# Nanobody variants against a Rothia ImmA/IrrE family metallo-endopeptidase

Target, an ImmA/IrrE family metallo-endopeptidase from Rothia: MLFEHTFDLPVPIPPHIEIHPTHLTHAAAYTDGIKCIWIDRTLTRIEARCAITHELMHIARGDTCATSKRERRARRATALALLPRIPHGIKDMPLQTVADEHNVTPAVLTDRILIERGEL

Starting nanobody, numbered sequentially along the chain: QVQLVESGGGSVQAGGSLRLSCAASGSISRFYVVGWFRQAPGKEREGVAALYIPVGITYYANSVKGRFTVSLDNAKNTVYLQMNSLKPEDTALYYCAANLDSRSPAFRAFFYNYWGQGTQVTVSA

Folding the sequences together gives this model.
Amino acid sequence: MLFEHTFDLPVPIPPHIEIHPTHLTHAAAYTDGIKCIWIDRTLTRIEARCAITHELMHIARGDTCATSKRERRARRATALALLPRIPHGIKDMPLQTVADEHNVTPAVLTDRILIERGEL
Amino acid sequence: QVQLVESGGGSVQAGGSLRLSCAASGSISRFYVVGWFRQAPGKEREGVAALYIPVGITYYANSVKGRFTVSLDNAKNTVYLQMNSLKPEDTALYYCAANLDSRSPAFRAFFYNYWGQGTQVTVSA
């Protein structure tokens, strides 16, 4: 089970946070912005690691409803938490290999590169 | 309102090549990710390749690495899948899919919101 493994999160999970594996449509994860995170039970370990980190960024700011500004902010915070420094090999290696070696999804690596360019 | 249309499928001998096209009715550069999926008879749909448009990250399933290449032609509003060194196990209905949302996993078809109707690829031994 994905939820039975450590996710190697970049931040600790506060003890009051509840993580609920479930069936989700149209999203990998969801949060109430307060304490609950619902994750799709079919996520891989890497996908769950990135998705949980993202929802924790929403909870840290009290995002109880979605806006594009809140989502952009959460994307930025997530990418920086998972990749505090731009990865080695960005210039020399296939970016799929870089993402795999750093245990992040291609979306997180994309966002981290956009941050470096001043575009996120 | 955005429509995706695949083309370029057909029959080919093993070792041959095909290029699939995915044309968008709106601007394809508005999407965060475009993915290619395939489904063979009796099998589950699987991800093949994805292009993360803002930075151009390409992502491939292990079974197609080195043989398939995804690319974008902005002038034609089209994403291509170049398939080389085709094998009989590549036989499938191929779908183009896209999403505006950065939170979608690359190869989780269920999370893609825009889909084409598919184009058949048949590779004979």

All structures and changes in binding were computed, not measured.

## 1. p.Pro54Glu

Binder Pro54, in CDR2, rested against Thr110 and Leu114 on a target helix. Introducing p.Pro54Glu was predicted to make binding far weaker. The variant could not be placed on the target with confidence. A charged, flexible glutamate probably suited this largely nonpolar patch poorly, and losing proline may have loosened the loop.

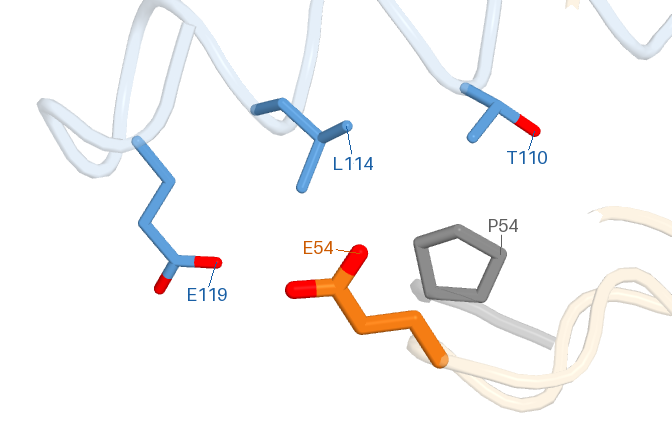
p.Pro54Glu laid onto the reference pose near Thr110, Leu114 and Glu119, with the old side chain gray, the new one orange and target residues blue. In every panel, a dashed line is a polar contact in that particular model; only those that persist from model to model count as bonds in the text.

## 2. p.Ser104Asp/p.Phe110Tyr

In the binder's CDR3, Ser104 had no steady contact and Phe110 touched target Thr25. Next to the reference, this variant bound better in the prediction and replaced it.

Asp104 hydrogen-bonded to target Thr105, while Tyr110 spread across the target loop at Thr25, His26 and Ala27. These gains apparently outweighed the loss of binder Ser102's hydrogen bond to target Arg75 and binder Arg103's salt bridges to target Glu55 and Glu71. Neither edit could be credited alone.

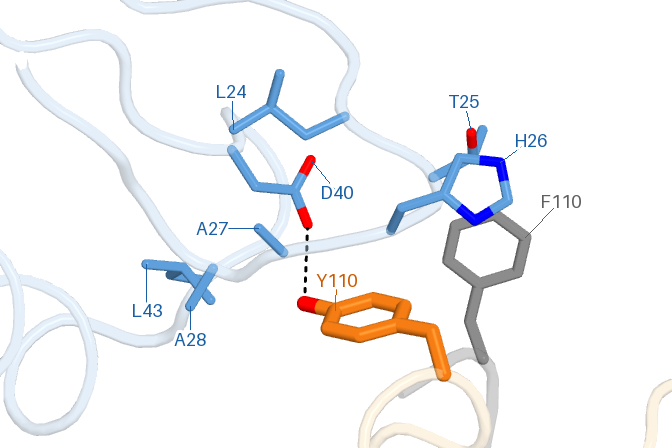
p.Phe110Tyr beside target Thr25, His26, Ala27 and Ala28.

## 3. p.Val55Leu/p.Tyr110Phe

Binder Val55, in CDR2, lay against the target helix at Thr110, Ile113 and Leu114, and binder Tyr110 covered target Thr25 through Ala27. The variant showed sharply reduced predicted binding.

Leu55 lost target Leu114, and Phe110 kept only target His26. Binder Arg108 also lost its hydrogen bond to the target's Thr42 backbone and its salt bridge to Glu47. Leucine's different branching may have fitted the helix poorly, but the edits were not separated.

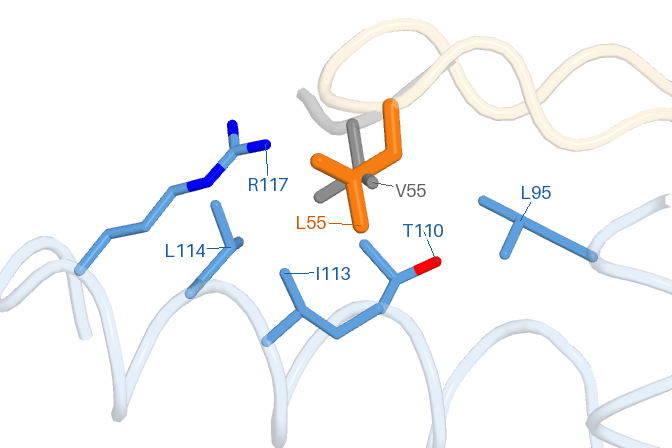
p.Val55Leu near target Thr110, Ile113 and Leu114.

## 4. p.Leu100Lys/p.Ser102Gly/p.Phe111Tyr

Within CDR3, Leu100 made no steady contact, Ser102 leaned on target Arg75, and Phe111 met target Ala28. Together, the edits favored binding in the model, and the variant became the reference.

Tyr111 kept its contact with target Ala28 and added a hydrogen bond to that residue's backbone, as did binder Tyr110. Lys100 found no steady partner, and Gly102 only grazed target Arg75. Tyrosine hydroxyls suit exposed loop backbone, which may explain the gain, although no edit was isolated.

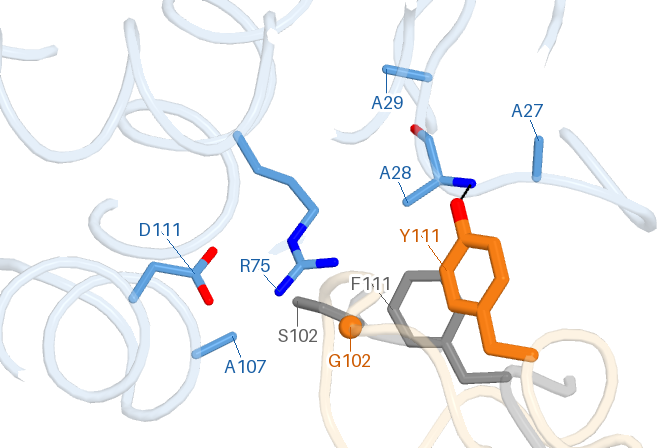
p.Phe111Tyr and p.Ser102Gly with target Ala27, Ala28, Ala29 and Arg75.

## 5. p.Val55Asp/p.Thr58Ile/p.Tyr111Met

Binder Val55 contacted target Thr110 and Ile113, binder Thr58 in CDR2 brushed target Gln96, and binder Tyr111 bonded to the target's Ala28 backbone. Adding these edits was expected to weaken binding greatly.

No reliable pose emerged. Aspartate would bring charge to a hydrophobic patch, and methionine lacks tyrosine's hydroxyl. Either could have hurt, and the role of Ile58 was unclear.

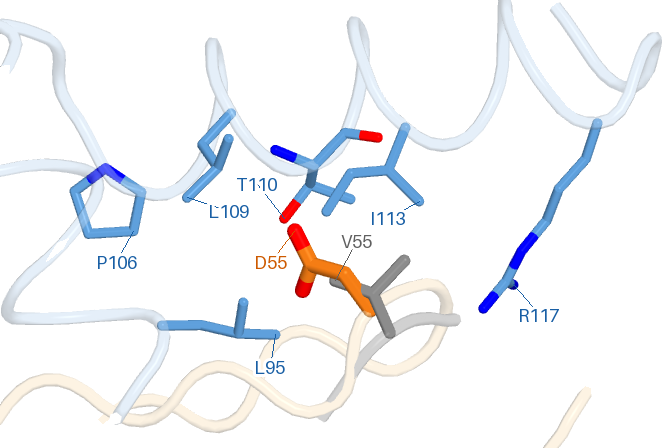
p.Val55Asp laid onto the reference pose near target Leu109, Thr110 and Ile113.

## 6. p.Tyr52Ile/p.Tyr110Lys

Binder Tyr52, in CDR2, sat against target Pro106 and Ala107. Binder Tyr110 covered target Thr25 through Ala27 and hydrogen-bonded to the backbone of Ala27 and Ala28. Compared with the reference, the variant was modelled as binding far worse.

Its placement on the target was uncertain. Both edits removed aromatic rings, whose broad faces probably covered these small target residues better than isoleucine or lysine could.

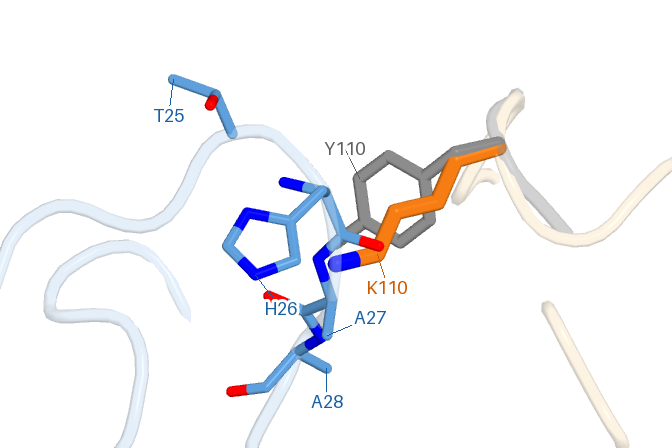
p.Tyr110Lys laid onto the reference pose beside target Thr25 through Ala28.

## 7. p.Ile57Phe

Binder Ile57, in CDR2, touched Leu95, Pro106, Leu109 and Thr110 on the target's helices. The p.Ile57Phe variant showed improved predicted binding and was carried forward as the reference.

Phe57 gave up target Thr110 but reached Gln96 and Ala99, suggesting that the ring filled this mostly hydrophobic site more fully. Nearby, binder Tyr52 picked up target Thr110, binder Val55 regained target Leu114, and the backbone of framework Tyr60 bonded to target Gln96. Binder Pro54 and Pro105 lost target Thr110 and Leu43, respectively.

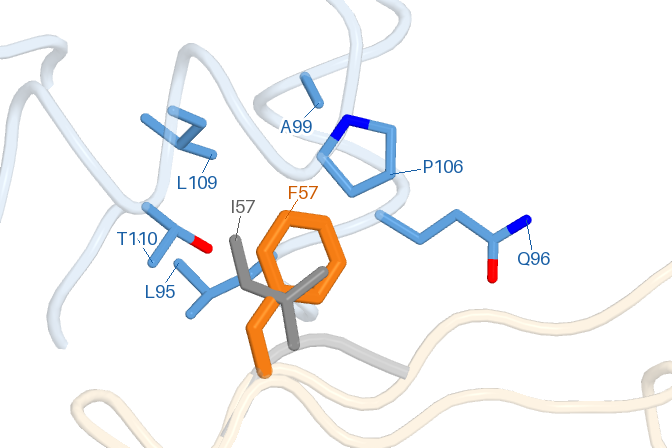
p.Ile57Phe among target Leu95, Gln96, Ala99, Pro106, Leu109 and Thr110.

## 8. p.Tyr52Leu/p.Phe57Tyr

Binder Tyr52 contacted target Pro106, Ala107 and Thr110, while binder Phe57 occupied the site between target Leu95 and Leu109. In the calculation, this pair strongly disfavored binding.

Leu52 retained only target Pro106, and Tyr57 only target Leu95. Binder Val55 lost target Leu114, and binder Tyr59 and Tyr60 lost target Gln96. CDR2 appeared to have loosened broadly, which gains in CDR3 did not offset. Losing the ring at 52 was a plausible cause, though the hydroxyl at 57 may have contributed.

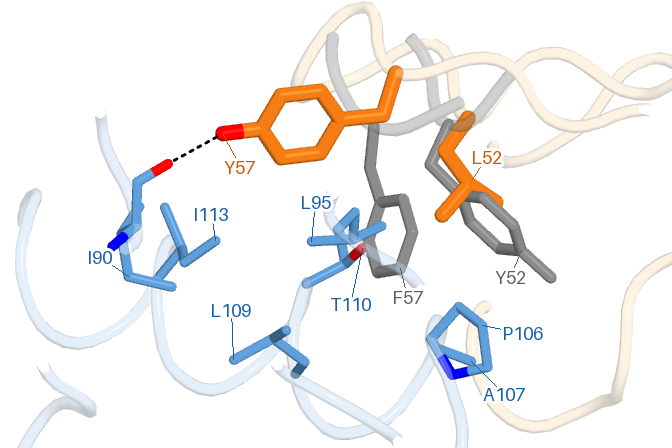
p.Phe57Tyr and p.Tyr52Leu near target Leu95, Pro106, Ala107, Leu109 and Thr110.

## 9. p.Val55Ile/p.Phe57Ile

Binder Val55 touched target Thr110, Ile113 and Leu114, and binder Phe57 spanned target Leu95, Gln96, Ala99, Pro106 and Leu109. Making both isoleucine was predicted to weaken binding.

Ile55 kept valine's contacts and added target Arg117. Ile57 regained target Thr110 but fell short of Gln96 and Ala99, and binder Tyr60 lost its backbone hydrogen bond. Undoing variant 7 could have accounted for the decline, so isoleucine at 55 was not necessarily harmful.

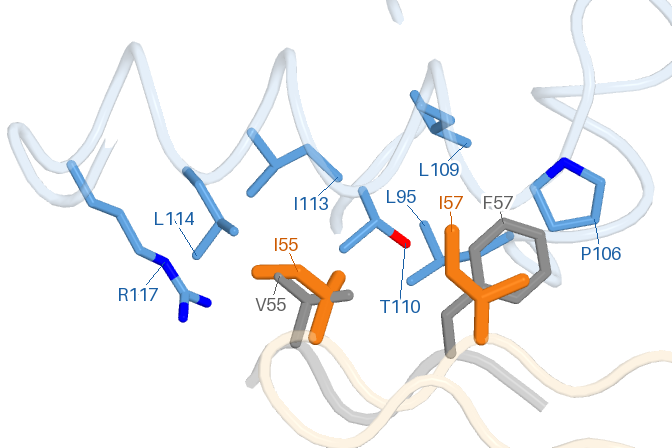
p.Phe57Ile and p.Val55Ile with target Leu95, Pro106, Leu109, Thr110, Ile113, Leu114 and Arg117.

## 10. p.Phe57Tyr/p.Tyr111Leu

Binder Phe57 filled the site around target Leu95, and binder Tyr111 lay on target Ala28, bonding to its backbone. Against the reference, this variant bound worse in the model.

Tyr57 kept all of phenylalanine's partners this time, suggesting that the site could accommodate it. Leu111 made no steady contact, and binder Tyr110 lost its bond to the target's Ala27 backbone. A weaker hold on that loop was the likelier cause, although binder Tyr60 also lost its bond to target Gln96.

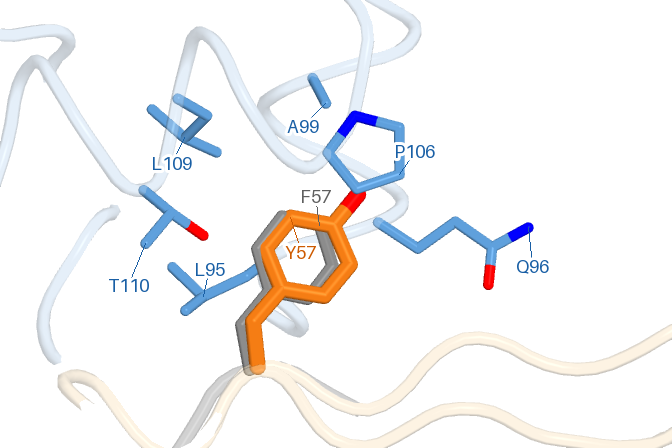
p.Phe57Tyr among target Leu95, Gln96, Ala99, Pro106 and Leu109.

## 11. p.Tyr52Asn/p.Pro54Tyr/p.Pro105Tyr

Binder Tyr52 covered target Pro106, Ala107 and Thr110. Binder Pro54 met target Leu114 and bonded through its backbone to target Arg117, while Pro105 in CDR3 touched target Ala28 and Glu47. The variant showed greatly reduced computed binding.

The prediction settled on no trustworthy pose. Asparagine removed a ring, and exchanging both prolines for bulky tyrosines may have caused crowding or reshaped the loops. The individual effects remained unknown.

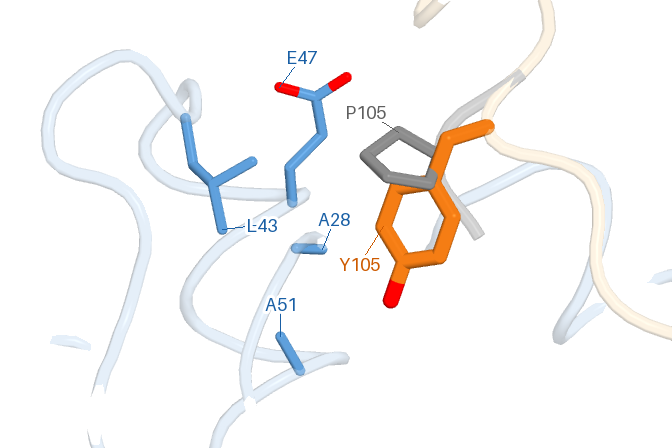
p.Pro105Tyr near target Ala28, Leu43, Glu47 and Ala51.

## 12. p.Tyr52Phe/p.Tyr110Phe

Binder Tyr52 lay across target Pro106, Ala107 and Thr110, and binder Tyr110 both covered and hydrogen-bonded to the target loop from Thr25 to Ala28. Removing both hydroxyls had a roughly neutral influence on predicted binding, and the reference stood.

Both rings kept their packing partners, although position 110 lost its bonds to the target backbone, as did binder Arg108 at target Thr42. The rings therefore seemed to matter more than the hydroxyls. This also pointed toward Leu55 as the main liability in variant 3.

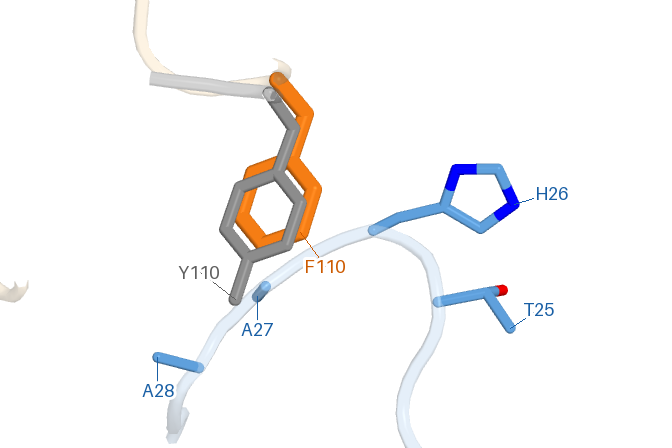
p.Tyr110Phe beside target Thr25, His26, Ala27 and Ala28.

## 13. p.Tyr52Asp/p.Gly102Ile/p.Tyr111Arg

Binder Tyr52 rested on the helix at target Pro106, Ala107 and Thr110, binder Gly102 skimmed target Arg75, and binder Tyr111 held target Ala28. These edits were expected to make binding much weaker.

No convincing complex was obtained. Charged side chains replaced rings at largely uncharged sites, and isoleucine may have constrained CDR3 where glycine allowed freedom. Any of these could have contributed.

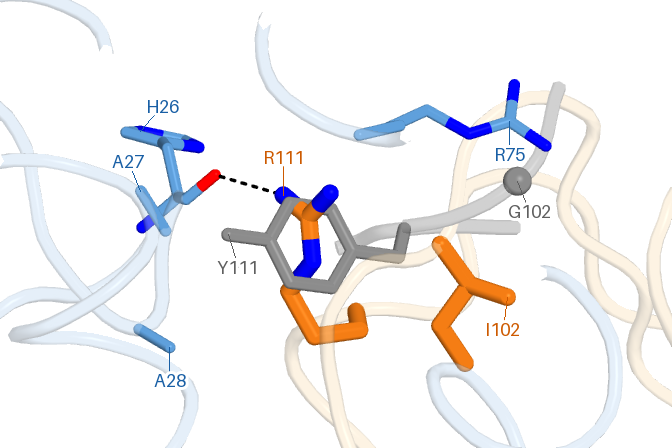
p.Tyr111Arg and p.Gly102Ile with target His26, Ala27, Ala28 and Arg75.

## 14. p.Asp104Leu

Binder Asp104 hydrogen-bonded to target Thr105 and also touched target Ala107. In the prediction, p.Asp104Leu bound about as well as the reference, which was retained.

Leu104 turned instead to Cys50 and Ala51 on another target helix. Binder Val55 gained target Arg117 and binder Arg108 gained target Leu43, while binder Tyr110 lost its bonds to the target backbone. New nonpolar contact apparently compensated for the lost hydrogen bonds.

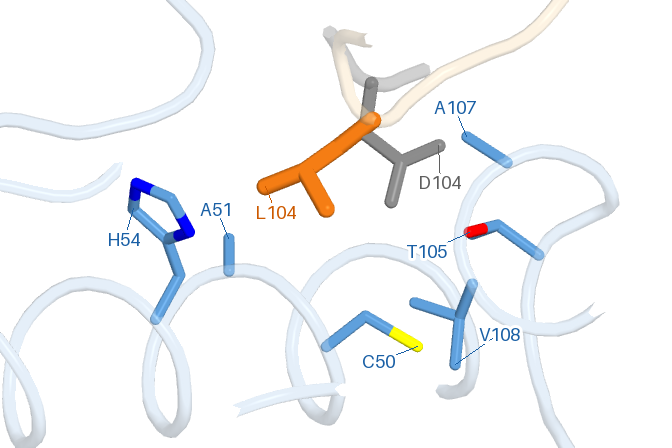
p.Asp104Leu with target Cys50, Ala51, Thr105 and Ala107.

## 15. p.Pro54Thr/p.Tyr110Glu/p.Tyr111Phe

Binder Pro54 engaged target Leu114 and Arg117, while binder Tyr110 and Tyr111 held the target loop from Thr25 to Ala28. The variant showed reduced binding in the model.

Thr54 preserved proline's contacts. Phe111 lost the hydrogen bond but lay along target His26, Ala27 and Ala28, whereas Glu110 scarcely reached target Thr25 and His26. Losing the ring at 110 was the most plausible cause, though it was not isolated.

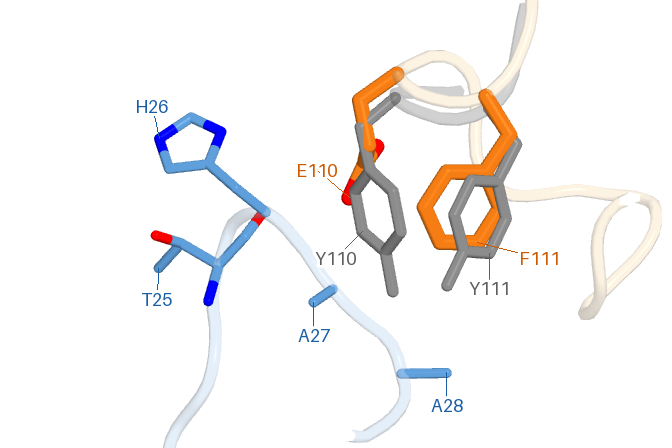
p.Tyr110Glu and p.Tyr111Phe beside target Thr25 through Ala28.

## 16. p.Val55Ala/p.Gly102Leu

Binder Val55 met target Thr110, Ile113 and Leu114, and binder Gly102 made only glancing contact with target Arg75. Together, the edits were computed to strongly disfavor binding.

Ala55 no longer reached target Leu114. Leu102 settled against target Arg75, but binder Tyr110 lost its bond to the target's Ala28 backbone. Alanine may have underfilled the helical patch, or leucine may have disturbed CDR3. These modest contact changes did not fully explain so large a drop.

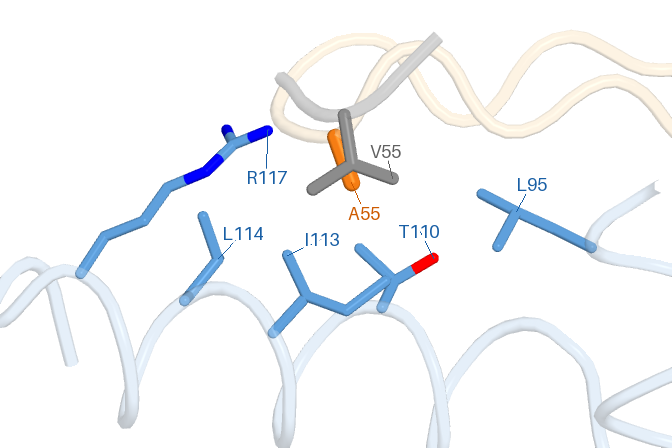
p.Val55Ala near target Thr110, Ile113 and Leu114.

## What the predictions favored for this target

The best design was variant 7, which carried p.Ile57Phe/p.Leu100Lys/p.Ser102Gly/p.Ser104Asp/p.Phe110Tyr/p.Phe111Tyr. It was predicted to bind far better than the starting nanobody, with a confidently modelled interface.

Final nanobody: QVQLVESGGGSVQAGGSLRLSCAASGSISRFYVVGWFRQAPGKEREGVAALYIPVGFTYYANSVKGRFTVSLDNAKNTVYLQMNSLKPEDTALYYCAANKDGRDPAFRAYYYNYWGQGTQVTVSA

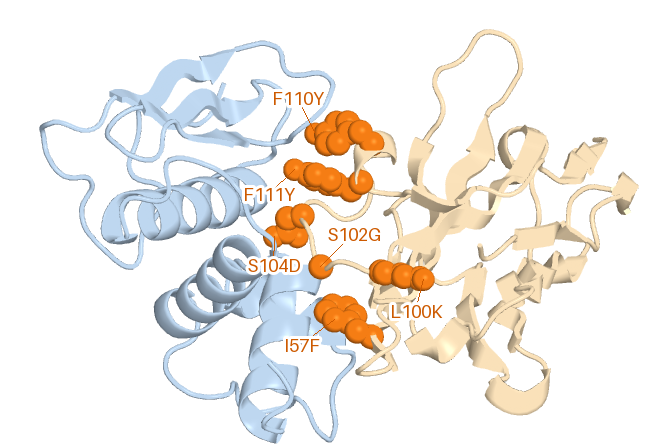
The final complex, with the target pale blue, the binder pale orange and side chains that differ from the start as orange spheres.

On the target's helices, the predictions favored a mostly hydrophobic CDR2. Phe57, the only gain traced to a single edit, filled the site formed by target Leu95, Gln96, Ala99, Pro106 and Leu109. Binder position 52 appeared to need a ring, either tyrosine or phenylalanine. Compact Pro54 and Val55 suited the patch around target Leu114, and threonine and isoleucine, respectively, kept their contacts, though only in variants with weaker predicted binding.

On the target loop from Thr25 to Ala28, the models favored aromatic residues at binder positions 110 and 111, with the hydroxyl at 110 apparently dispensable. Binder position 104 accepted aspartate or leucine. Binder Tyr32, bonded to target Ala107 and Asp111, and the salt bridges from binder Arg103 to target Glu71 and from binder Arg108 to target Asp40 and Glu47 also supported the final interface, but were never edited.

The predictions argued against glutamate at binder position 54. With less certainty, because the edits came in combination, they also disfavored nonaromatic residues at 52, 110 and 111, alanine, leucine or aspartate at 55, and bulky side chains at 102.